# Substitutions in a minibinder against a Lactiplantibacillus immunity protein

The starting design is a 72-residue minibinder that lays its second strand along an Immunity protein 63 domain-containing protein from Lactiplantibacillus.

Target sequence: MFKLSTEDLKIYILERVSRLGNINIKEYNFLENKHGSEDGFYIYSDGQRYHFVYSERGTENKHNVTDNLFEIAYWVISSITDTLAIRYVRTRVLPNQSQRKIIFDKKLSLLSIVGENYKKAGEIEISEILKTSPL

Starting binder: MIEKDVFTLEIYLGDKLLDVIHLIVVAKSKSIKEGKKQARKVVKEWEKKYGKKFPYKVFLGLDDNPTEIPVK

A model of the two together, with the target as the first chain:
């Protein structure tokens, strides 16, 4: 199966992100982070596989690799929707209360706006989390 | 007048955020120390409940750019 170029991958993913509205994606870079690069997320294609990298303080903390277009898109969209769900609860003070259900419900709502297949992937991910850390 | 500081506790499983908990601290001069203490207490209760360790972060404030408080 042909792999998208990094530029085509960017177009594919950002069109989907745009369904959420005007989202700040300054921390998401569609290029390989080769040398002492700034902090942030890096998303690129090497022609055989897609890469999702997180770098902080010159250290690569996450490097996920896949040959699946949906999966690389999901990783990026999931990261963005996590950030949005967290911001949602930060302004809704419920002192000394767990907000896990609110965060998960908000994330699934955001994923649904992107697409039903993204919502379904989110449901699976949350189900796995809940198997080892029930509400 | 009683001052209140709101701390935000973020609890993770690996690199995945699991929860955001707001902690209210009523202390005029030692609120950062008390906020860290309350956060650690909550995380220890989580560790007891689920039988595993949970990375966590603590922030002072509620806005989009709260100040992270080092926990180590």
């Amino acid at each position: 199966m042909f792999k998208l170029s990094t530029e085509d991958l960017k177009i594919y993913i950002l069109e989907r992100v745009s369904r959420l509205g005007n989202i700040n994606i300054k921390e998401y870079n569609f290029l390989e982070n080769k040398h002492g690069s700034e902090d942030g997320f890096y998303i690129y294609s090497d022609g055989q596989r897609y890469h999702f990298v997180y770098s902080e303080r010159g250290t690569e903390n996450k490097h996920n690799v896949t040959d699946n277009l949906f999966e690389i898109a999901y990783w990026v969209i999931s990261s963005i929707t996590d950030t949005l769900a967290i911001r949602y609860v930060r302004t809704r003070v419920l002192p000394n209360q767990s907000q896990r259900k609110i965060i998960f419900d908000k994330k699934l709502s955001l994923l649904s706006i992107v697409g039903e297949n993204y919502k379904k992937a989110g449901e699976i991910e949350i189900s796995e989390i809940l198997k080892t850390s029930p509400l | 007048m009683i001052e209140k500081d709101v701390f935000t506790l973020e609890i993770y499983l690996g690199d995945k955020l699991l929860d955001v908990i707001h902690l209210i601290v009523v202390a005029k001069s030692k609120s950062i120390k008390e906020g860290k203490k309350q956060a650690r207490k909550v995380v220890k209760e989580w560790e007891k409940k689920y039988g595993k360790k949970f990375p966590y972060k603590v922030f002072l404030g509620l806005d989009d750019n709260p100040t992270e408080i080092p926990v180590k």

Binder residues D19 to H22 follow the target loop from N96 to R100, making hydrogen bonds to its backbone. Earlier in the strand, binder K16 pairs with target D82 and E125. From the binder's helix, W46 and Y50 reach target R100, while binder E10, on the first strand, forms a salt bridge with target R90.

All structures and outcomes here are computed, not measured.

## 1. Y50->N

The prediction for Y50->N: far worse. The binder's helix tyrosine hydrogen-bonds to target R100 and the backbone of P134, and rests against S133 and P134. The variant cannot be placed reliably on the target, probably because asparagine has neither the reach nor the broad ring this site uses.

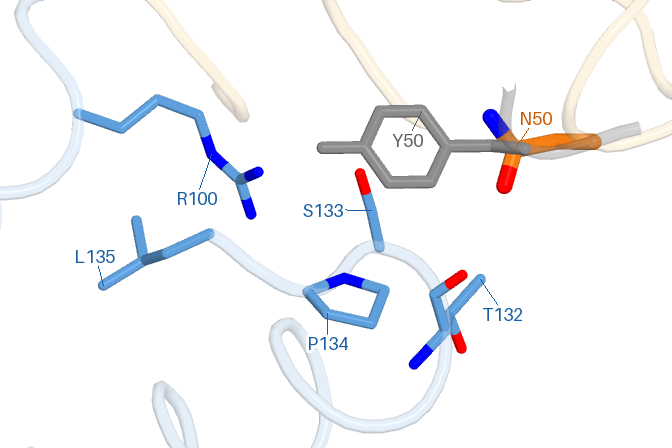
Y50->N near target R100, S133 and P134, with the old side chain gray, the new one orange and target residues blue. Here and below, any dashes link polar atoms that lie close in one sampled model; the text goes by what most predictions agree on, which may be fewer bonds.

## 2. V71->R

Bottom line on V71->R: improved predicted binding. Neither valine nor arginine at this binder loop position makes a lasting contact with the target, and elsewhere binder D15 loses its salt bridge to target K62. The contacts don't explain the gain. R71 is carried forward in the best design so far.

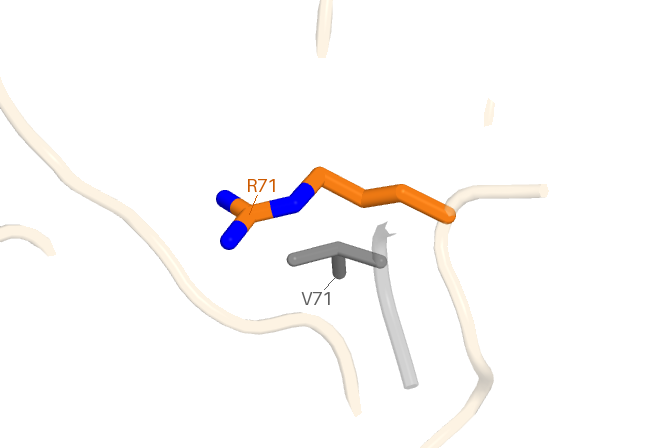
V71->R, with no target residue close enough to draw.

## 3. I24->H

The I24->H mutant is classed as strongly affinity-reducing in the prediction. Binder I24, on the second strand, leans against target P95 in a simple nonpolar contact. With histidine, no convincing complex emerges. A flat, more polar ring may be a poor partner for the proline, or may support the strand less well.

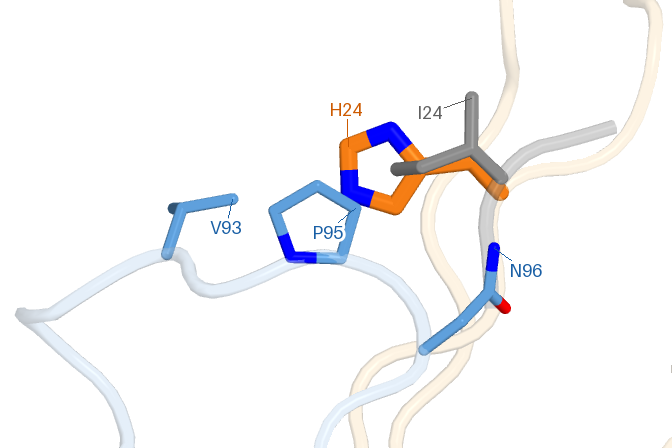
I24->H beside target V93, P95 and N96.

## 4. K16->E

The K16->E variant is predicted to bind the target far worse. Binder K16 forms salt bridges with target D82 and E125 and lies against I129, though it is also near the positive target K107. The variant has no dependable binding mode. Reversing the charge likely turns attraction into repulsion, outweighing any benefit near that target lysine.

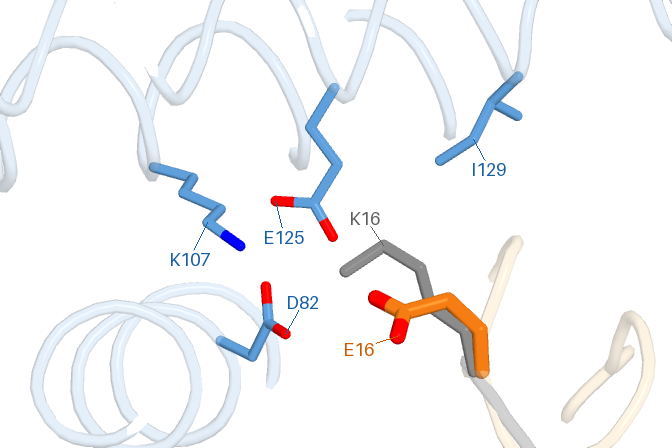
K16->E laid onto the earlier design's pose, with target D82, K107, E125 and I129.

## 5. D15->G + H22->N + D63->G

Under D15->G + H22->N + D63->G, predicted affinity goes down sharply. Binder H22 sits against target R90 and V93, hydrogen-bonds to Q99 and pairs backbone to backbone with N96. In the binder's loops, D15 has no stable partner at this stage and D63 only grazes target R90. The variant's placement is uncertain, and no single substitution can be blamed.

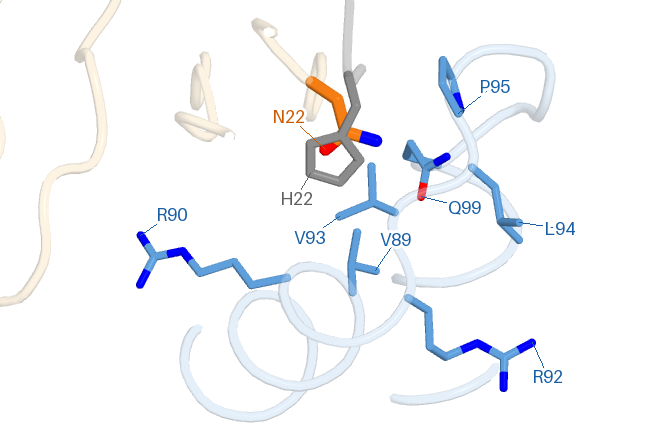
H22->N among target V89, R90, V93 and Q99.

## 6. F54->Y + D63->G + P66->V

For F54->Y + D63->G + P66->V, the computed call is far worse. These binder loop residues contribute little directly: F54 makes no consistent contact, and D63 and P66 just brush target R90. Lost contacts therefore hardly explain why the variant finds no clear fit. Adding a glycine while removing a proline might loosen the loop.

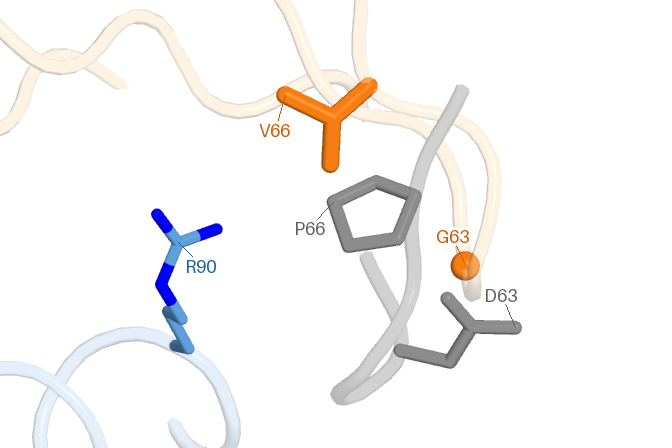
D63->G + P66->V laid onto the earlier design's pose, near target R90.

## 7. K52->D + L62->Q

Bottom line on K52->D + L62->Q: much poorer predicted binding. Binder K52 lies against target T132 and hydrogen-bonds to its side chain and backbone, while binder L62 meets target V93. No reliable complex is modelled after these loop changes. Aspartate may be too short and cannot donate lysine's hydrogen bonds, and glutamine is a more polar neighbor for valine. Either could matter.

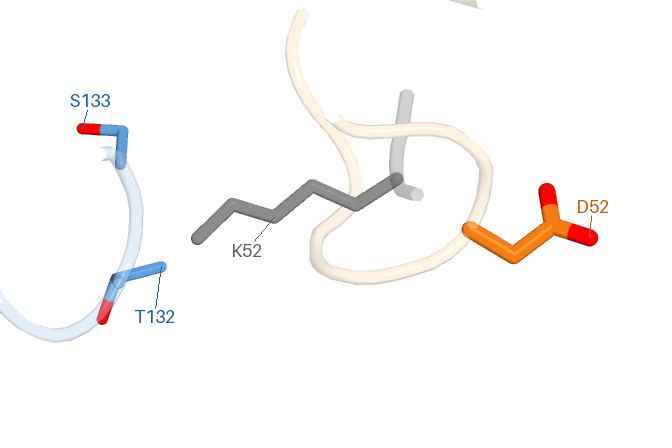
K52->D beside target T132 and S133.

## 8. W46->Y

The W46->Y variant is expected to bind the target worse. Tryptophan on the binder's helix presses against target R100, whereas tyrosine scarcely reaches it, suggesting that the larger ring covers the arginine better. Elsewhere, binder V20 loses contact with target I86, and binder K52 trades packing against target T132 for a hydrogen bond to S133. W46 stays.

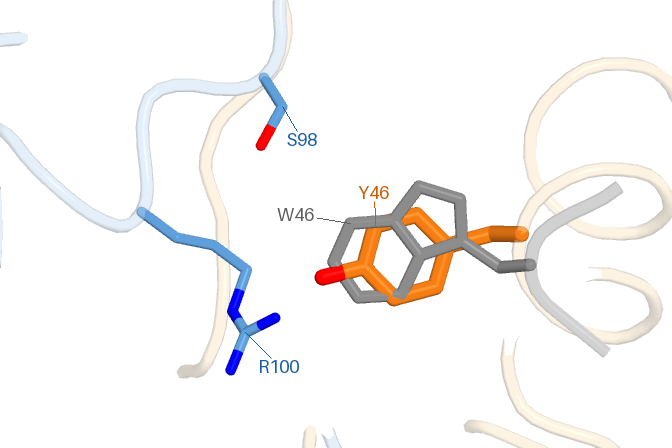
W46->Y next to target S98 and R100.

## 9. L18->Q + H22->N + D63->G

With L18->Q + H22->N + D63->G, predicted affinity goes up. Binder L18 lies against target R100 and F104, while its replacement hydrogen-bonds to R100 through both backbone and side chain. Binder N22 gives up histidine's contacts with target R90, V93 and Q99, keeps the N96 pairing and bonds to the backbone of V89. The backbone of binder G63 bonds to target R90.

Among other shifts, binder K16 loses its salt bridge to target D82 but also its unfavorable closeness to K107. Since H22->N and D63->G also appear in variant 5, the difference presumably comes from gaining Q18, keeping D15, or both. All three substitutions are carried forward.

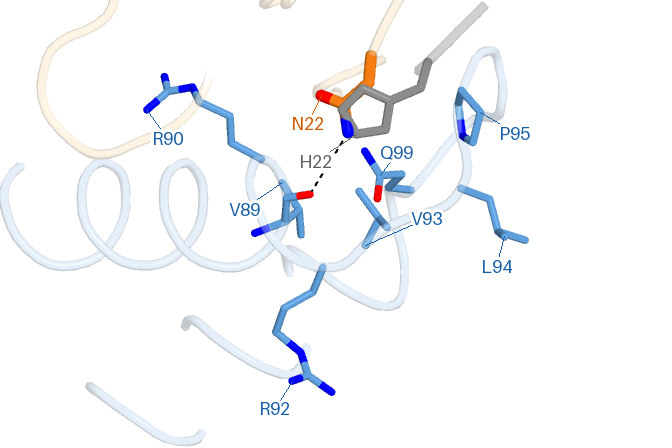
H22->N among target V89, R90, V93 and Q99.

## 10. Q18->S + G61->Q + E68->K

Under Q18->S + G61->Q + E68->K, modelled affinity falls steeply. Serine is probably too short to reproduce binder Q18's side-chain bond to target R100. Binder G61, which skims target R90, gains bulk, and reversing binder E68's charge would break its salt bridge with target R57, despite easing repulsion from E56. With no trustworthy structure for the complex, these effects can't be separated.

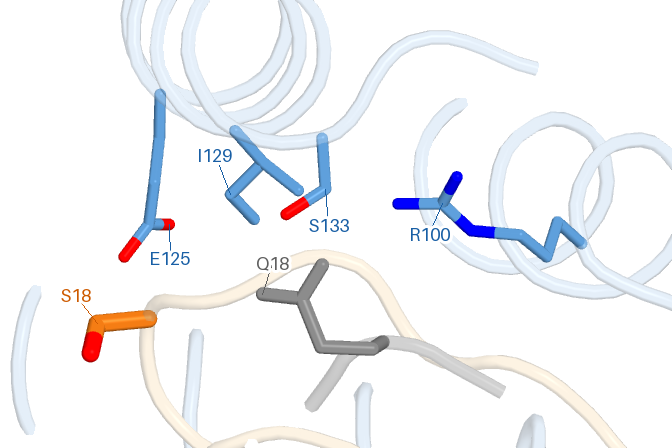
Q18->S laid onto the earlier design's pose, with target R100, E125, I129 and S133.

## 11. Y12->L + L23->I + F54->S

The predicted call on Y12->L + L23->I + F54->S: far worse. The original binder residues make only glancing contact with target I86, N96 and S133, respectively, yet the variant has no well-defined position on the target. Removing two aromatic rings may disturb the binder's own packing, though the interface contacts can't establish that.

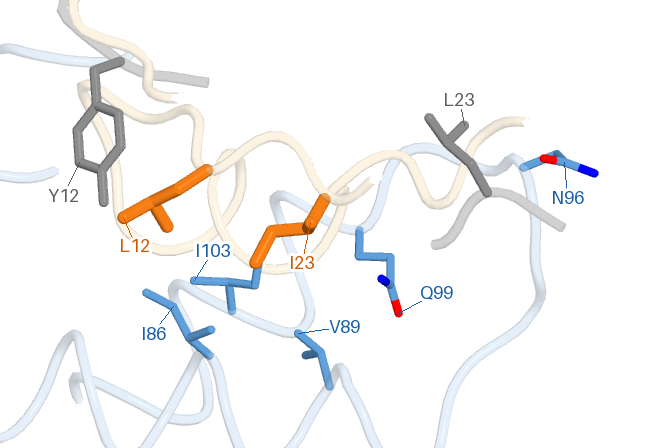
Y12->L + L23->I laid onto the earlier design's pose, near target I86, V89, N96, Q99 and I103.

## 12. D19->Y + P66->W + E68->D

Bottom line on D19->Y + P66->W + E68->D: far poorer computed binding. Binder D19 hydrogen-bonds to target S98 and the backbone of Q99 and R100, a job that suits a compact carboxylate. A bulky tyrosine there is a plausible reason why no credible complex forms. However, binder P66 rests on target R90 and binder E68 pairs with target R57, so those substitutions may contribute.

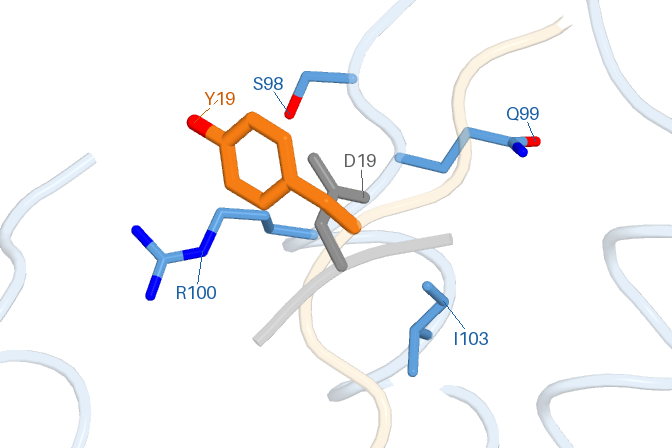
D19->Y laid onto the earlier design's pose, with target S98, Q99, R100 and I103.

## 13. D15->Q + N22->W

The D15->Q + N22->W mutant is predicted to be strongly affinity-reducing. In the best design so far, binder D15 again has a salt bridge to target K62, which neutral glutamine cannot keep. Tryptophan may crowd the spot where binder N22 bonds to the backbone of target V89. The variant's fit is unresolved, and either substitution could be responsible.

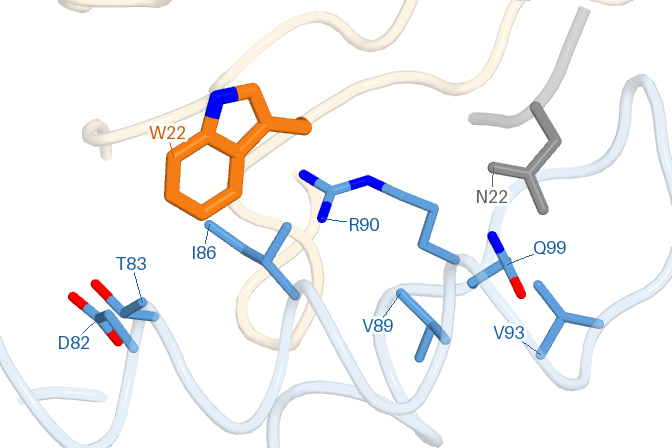
N22->W laid onto the earlier design's pose, near target I86, V89, R90 and V93.

## 14. I21->V + N22->H

The I21->V + N22->H variant is modelled as binding the target far worse. Binder I21 lies along target N96, Q97 and S98, and valine shortens it by one carbon. Histidine restores the starting residue at binder position 22 but removes the amide that bonds to target V89's backbone. Together they leave no reliable bound arrangement.

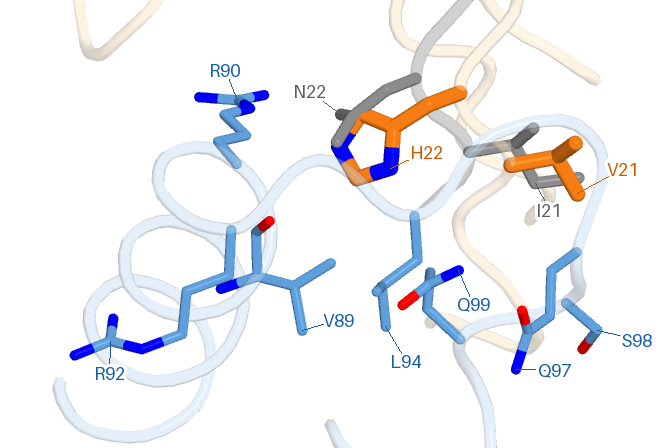
I21->V + N22->H near target V89, R90, Q97, S98 and Q99.

## 15. I21->V

Under I21->V alone, predicted affinity rises. Valine still touches target N96 and Q97 but no longer S98, and binder E10 loses its salt bridge to target R90, so the contacts offer no obvious reason. The result does implicate N22->H in variant 14: histidine is tolerated in the earlier designs, but apparently not in this background. V21 is kept.

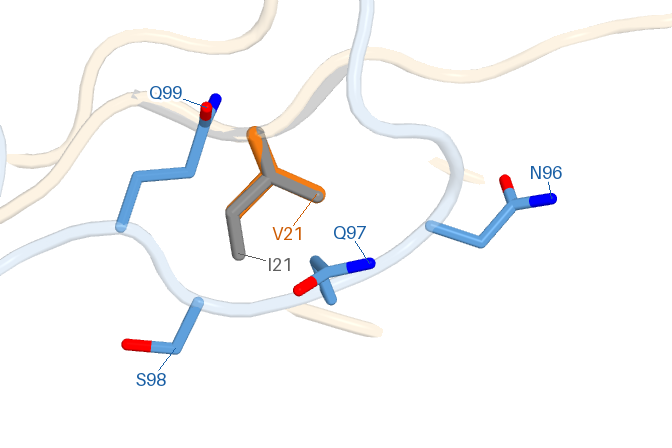
I21->V alongside target N96, Q97, S98 and Q99.

## 16. E10->Q + G14->R

For E10->Q + G14->R, the computed call is better. Binder E10, now without its salt bridge, sits against target I86, and glutamine does the same. A neutral amide may be more comfortable beside that hydrophobic residue. Binder R14 just reaches target T132, where glycine has no regular contact, and binder D15 loses its salt bridge to target K62. Neither substitution can be credited alone, and both are kept.

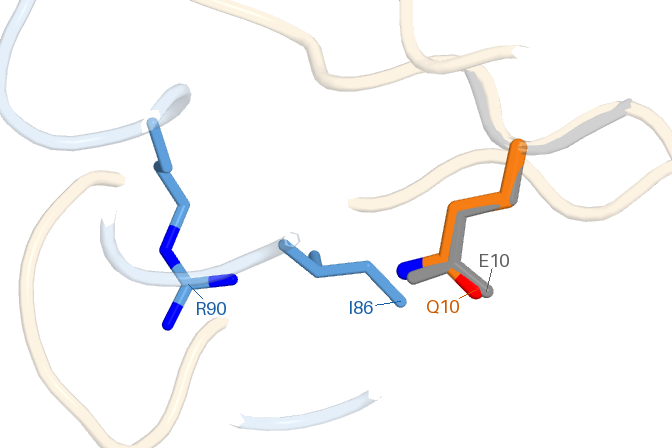
E10->Q near target I86 and R90.

## 17. L17->F

Bottom line on L17->F: much poorer expected binding. Binder L17, on the second strand, nestles against D82 and I86 of a target helix. Phenylalanine is also hydrophobic, yet the variant cannot be positioned with confidence. Shape probably matters here, with the rigid ring fitting less well than leucine's branched chain.

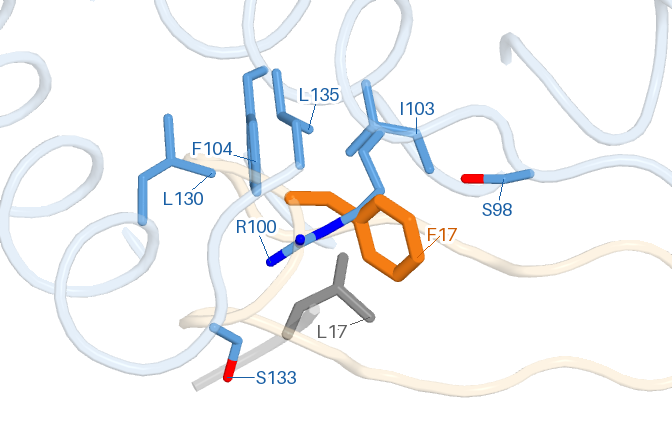
L17->F laid onto the earlier design's pose, with target R100, I103, F104 and L130.

## 18. K52->A

The predicted classification for K52->A is strongly affinity-reducing. By now, this binder loop lysine simply lies against target T132, and trimming it to a methyl group leaves no convincing complex. Together with variant 7, this suggests that its length, its positive charge or both matter more than the modest contact implies.

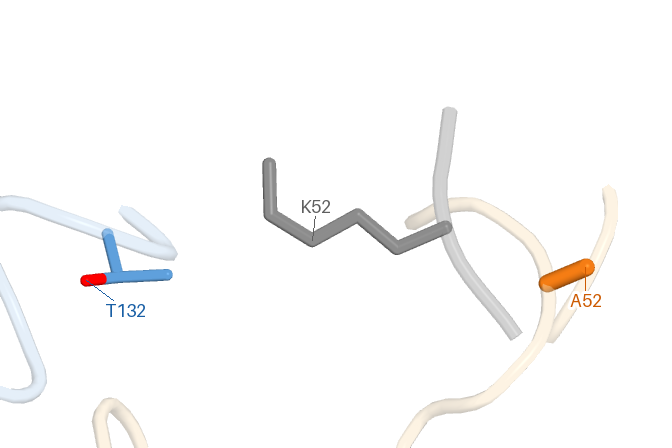
K52->A laid onto the earlier design's pose, beside target T132.

## What this target wants

The best design overall carries E10->Q + G14->R + L18->Q + I21->V + H22->N + D63->G + V71->R. It is predicted to bind far better than the start, with a confidently modelled interface.

Final binder: MIEKDVFTLQIYLRDKLQDVVNLIVVAKSKSIKEGKKQARKVVKEWEKKYGKKFPYKVFLGLGDNPTEIPRK

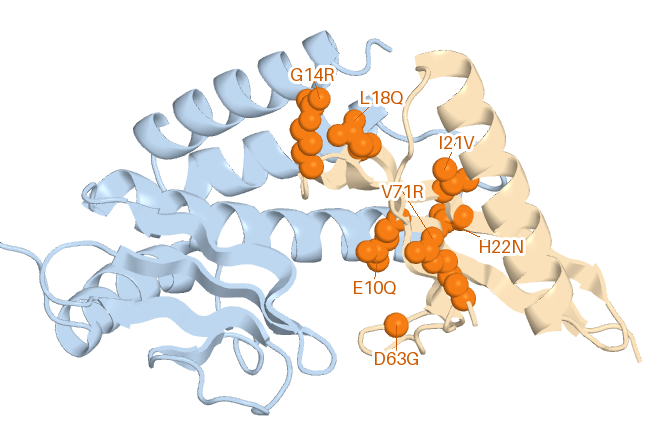
The whole final complex, with the target pale blue, the binder pale orange and the side chains that differ from the start as orange spheres.

The predictions favor a binder strand that follows the target's N96 to R100 loop, mixing hydrogen bonding with compact hydrophobic packing. On the polar side, binder K16 pairs with target E125, Q18 bonds to target R100 and S133, D19 holds the target loop's backbone, and N22 reaches the backbone of target V89. Aliphatic binder residues supply the packing: L17 and V20 against target I86, V21 along the loop, and I24 on target P95.

Beyond the strand, they favor large aromatics at binder W46 and Y50 around target R100, and lysine at binder position 52 against target T132. They argue against shrinking those residues, making binder position 16 acidic, or putting phenylalanine at 17 or histidine at 24. Once binder Q18 and G63 are in place, they also favor keeping the small amide at position 22 over a ring.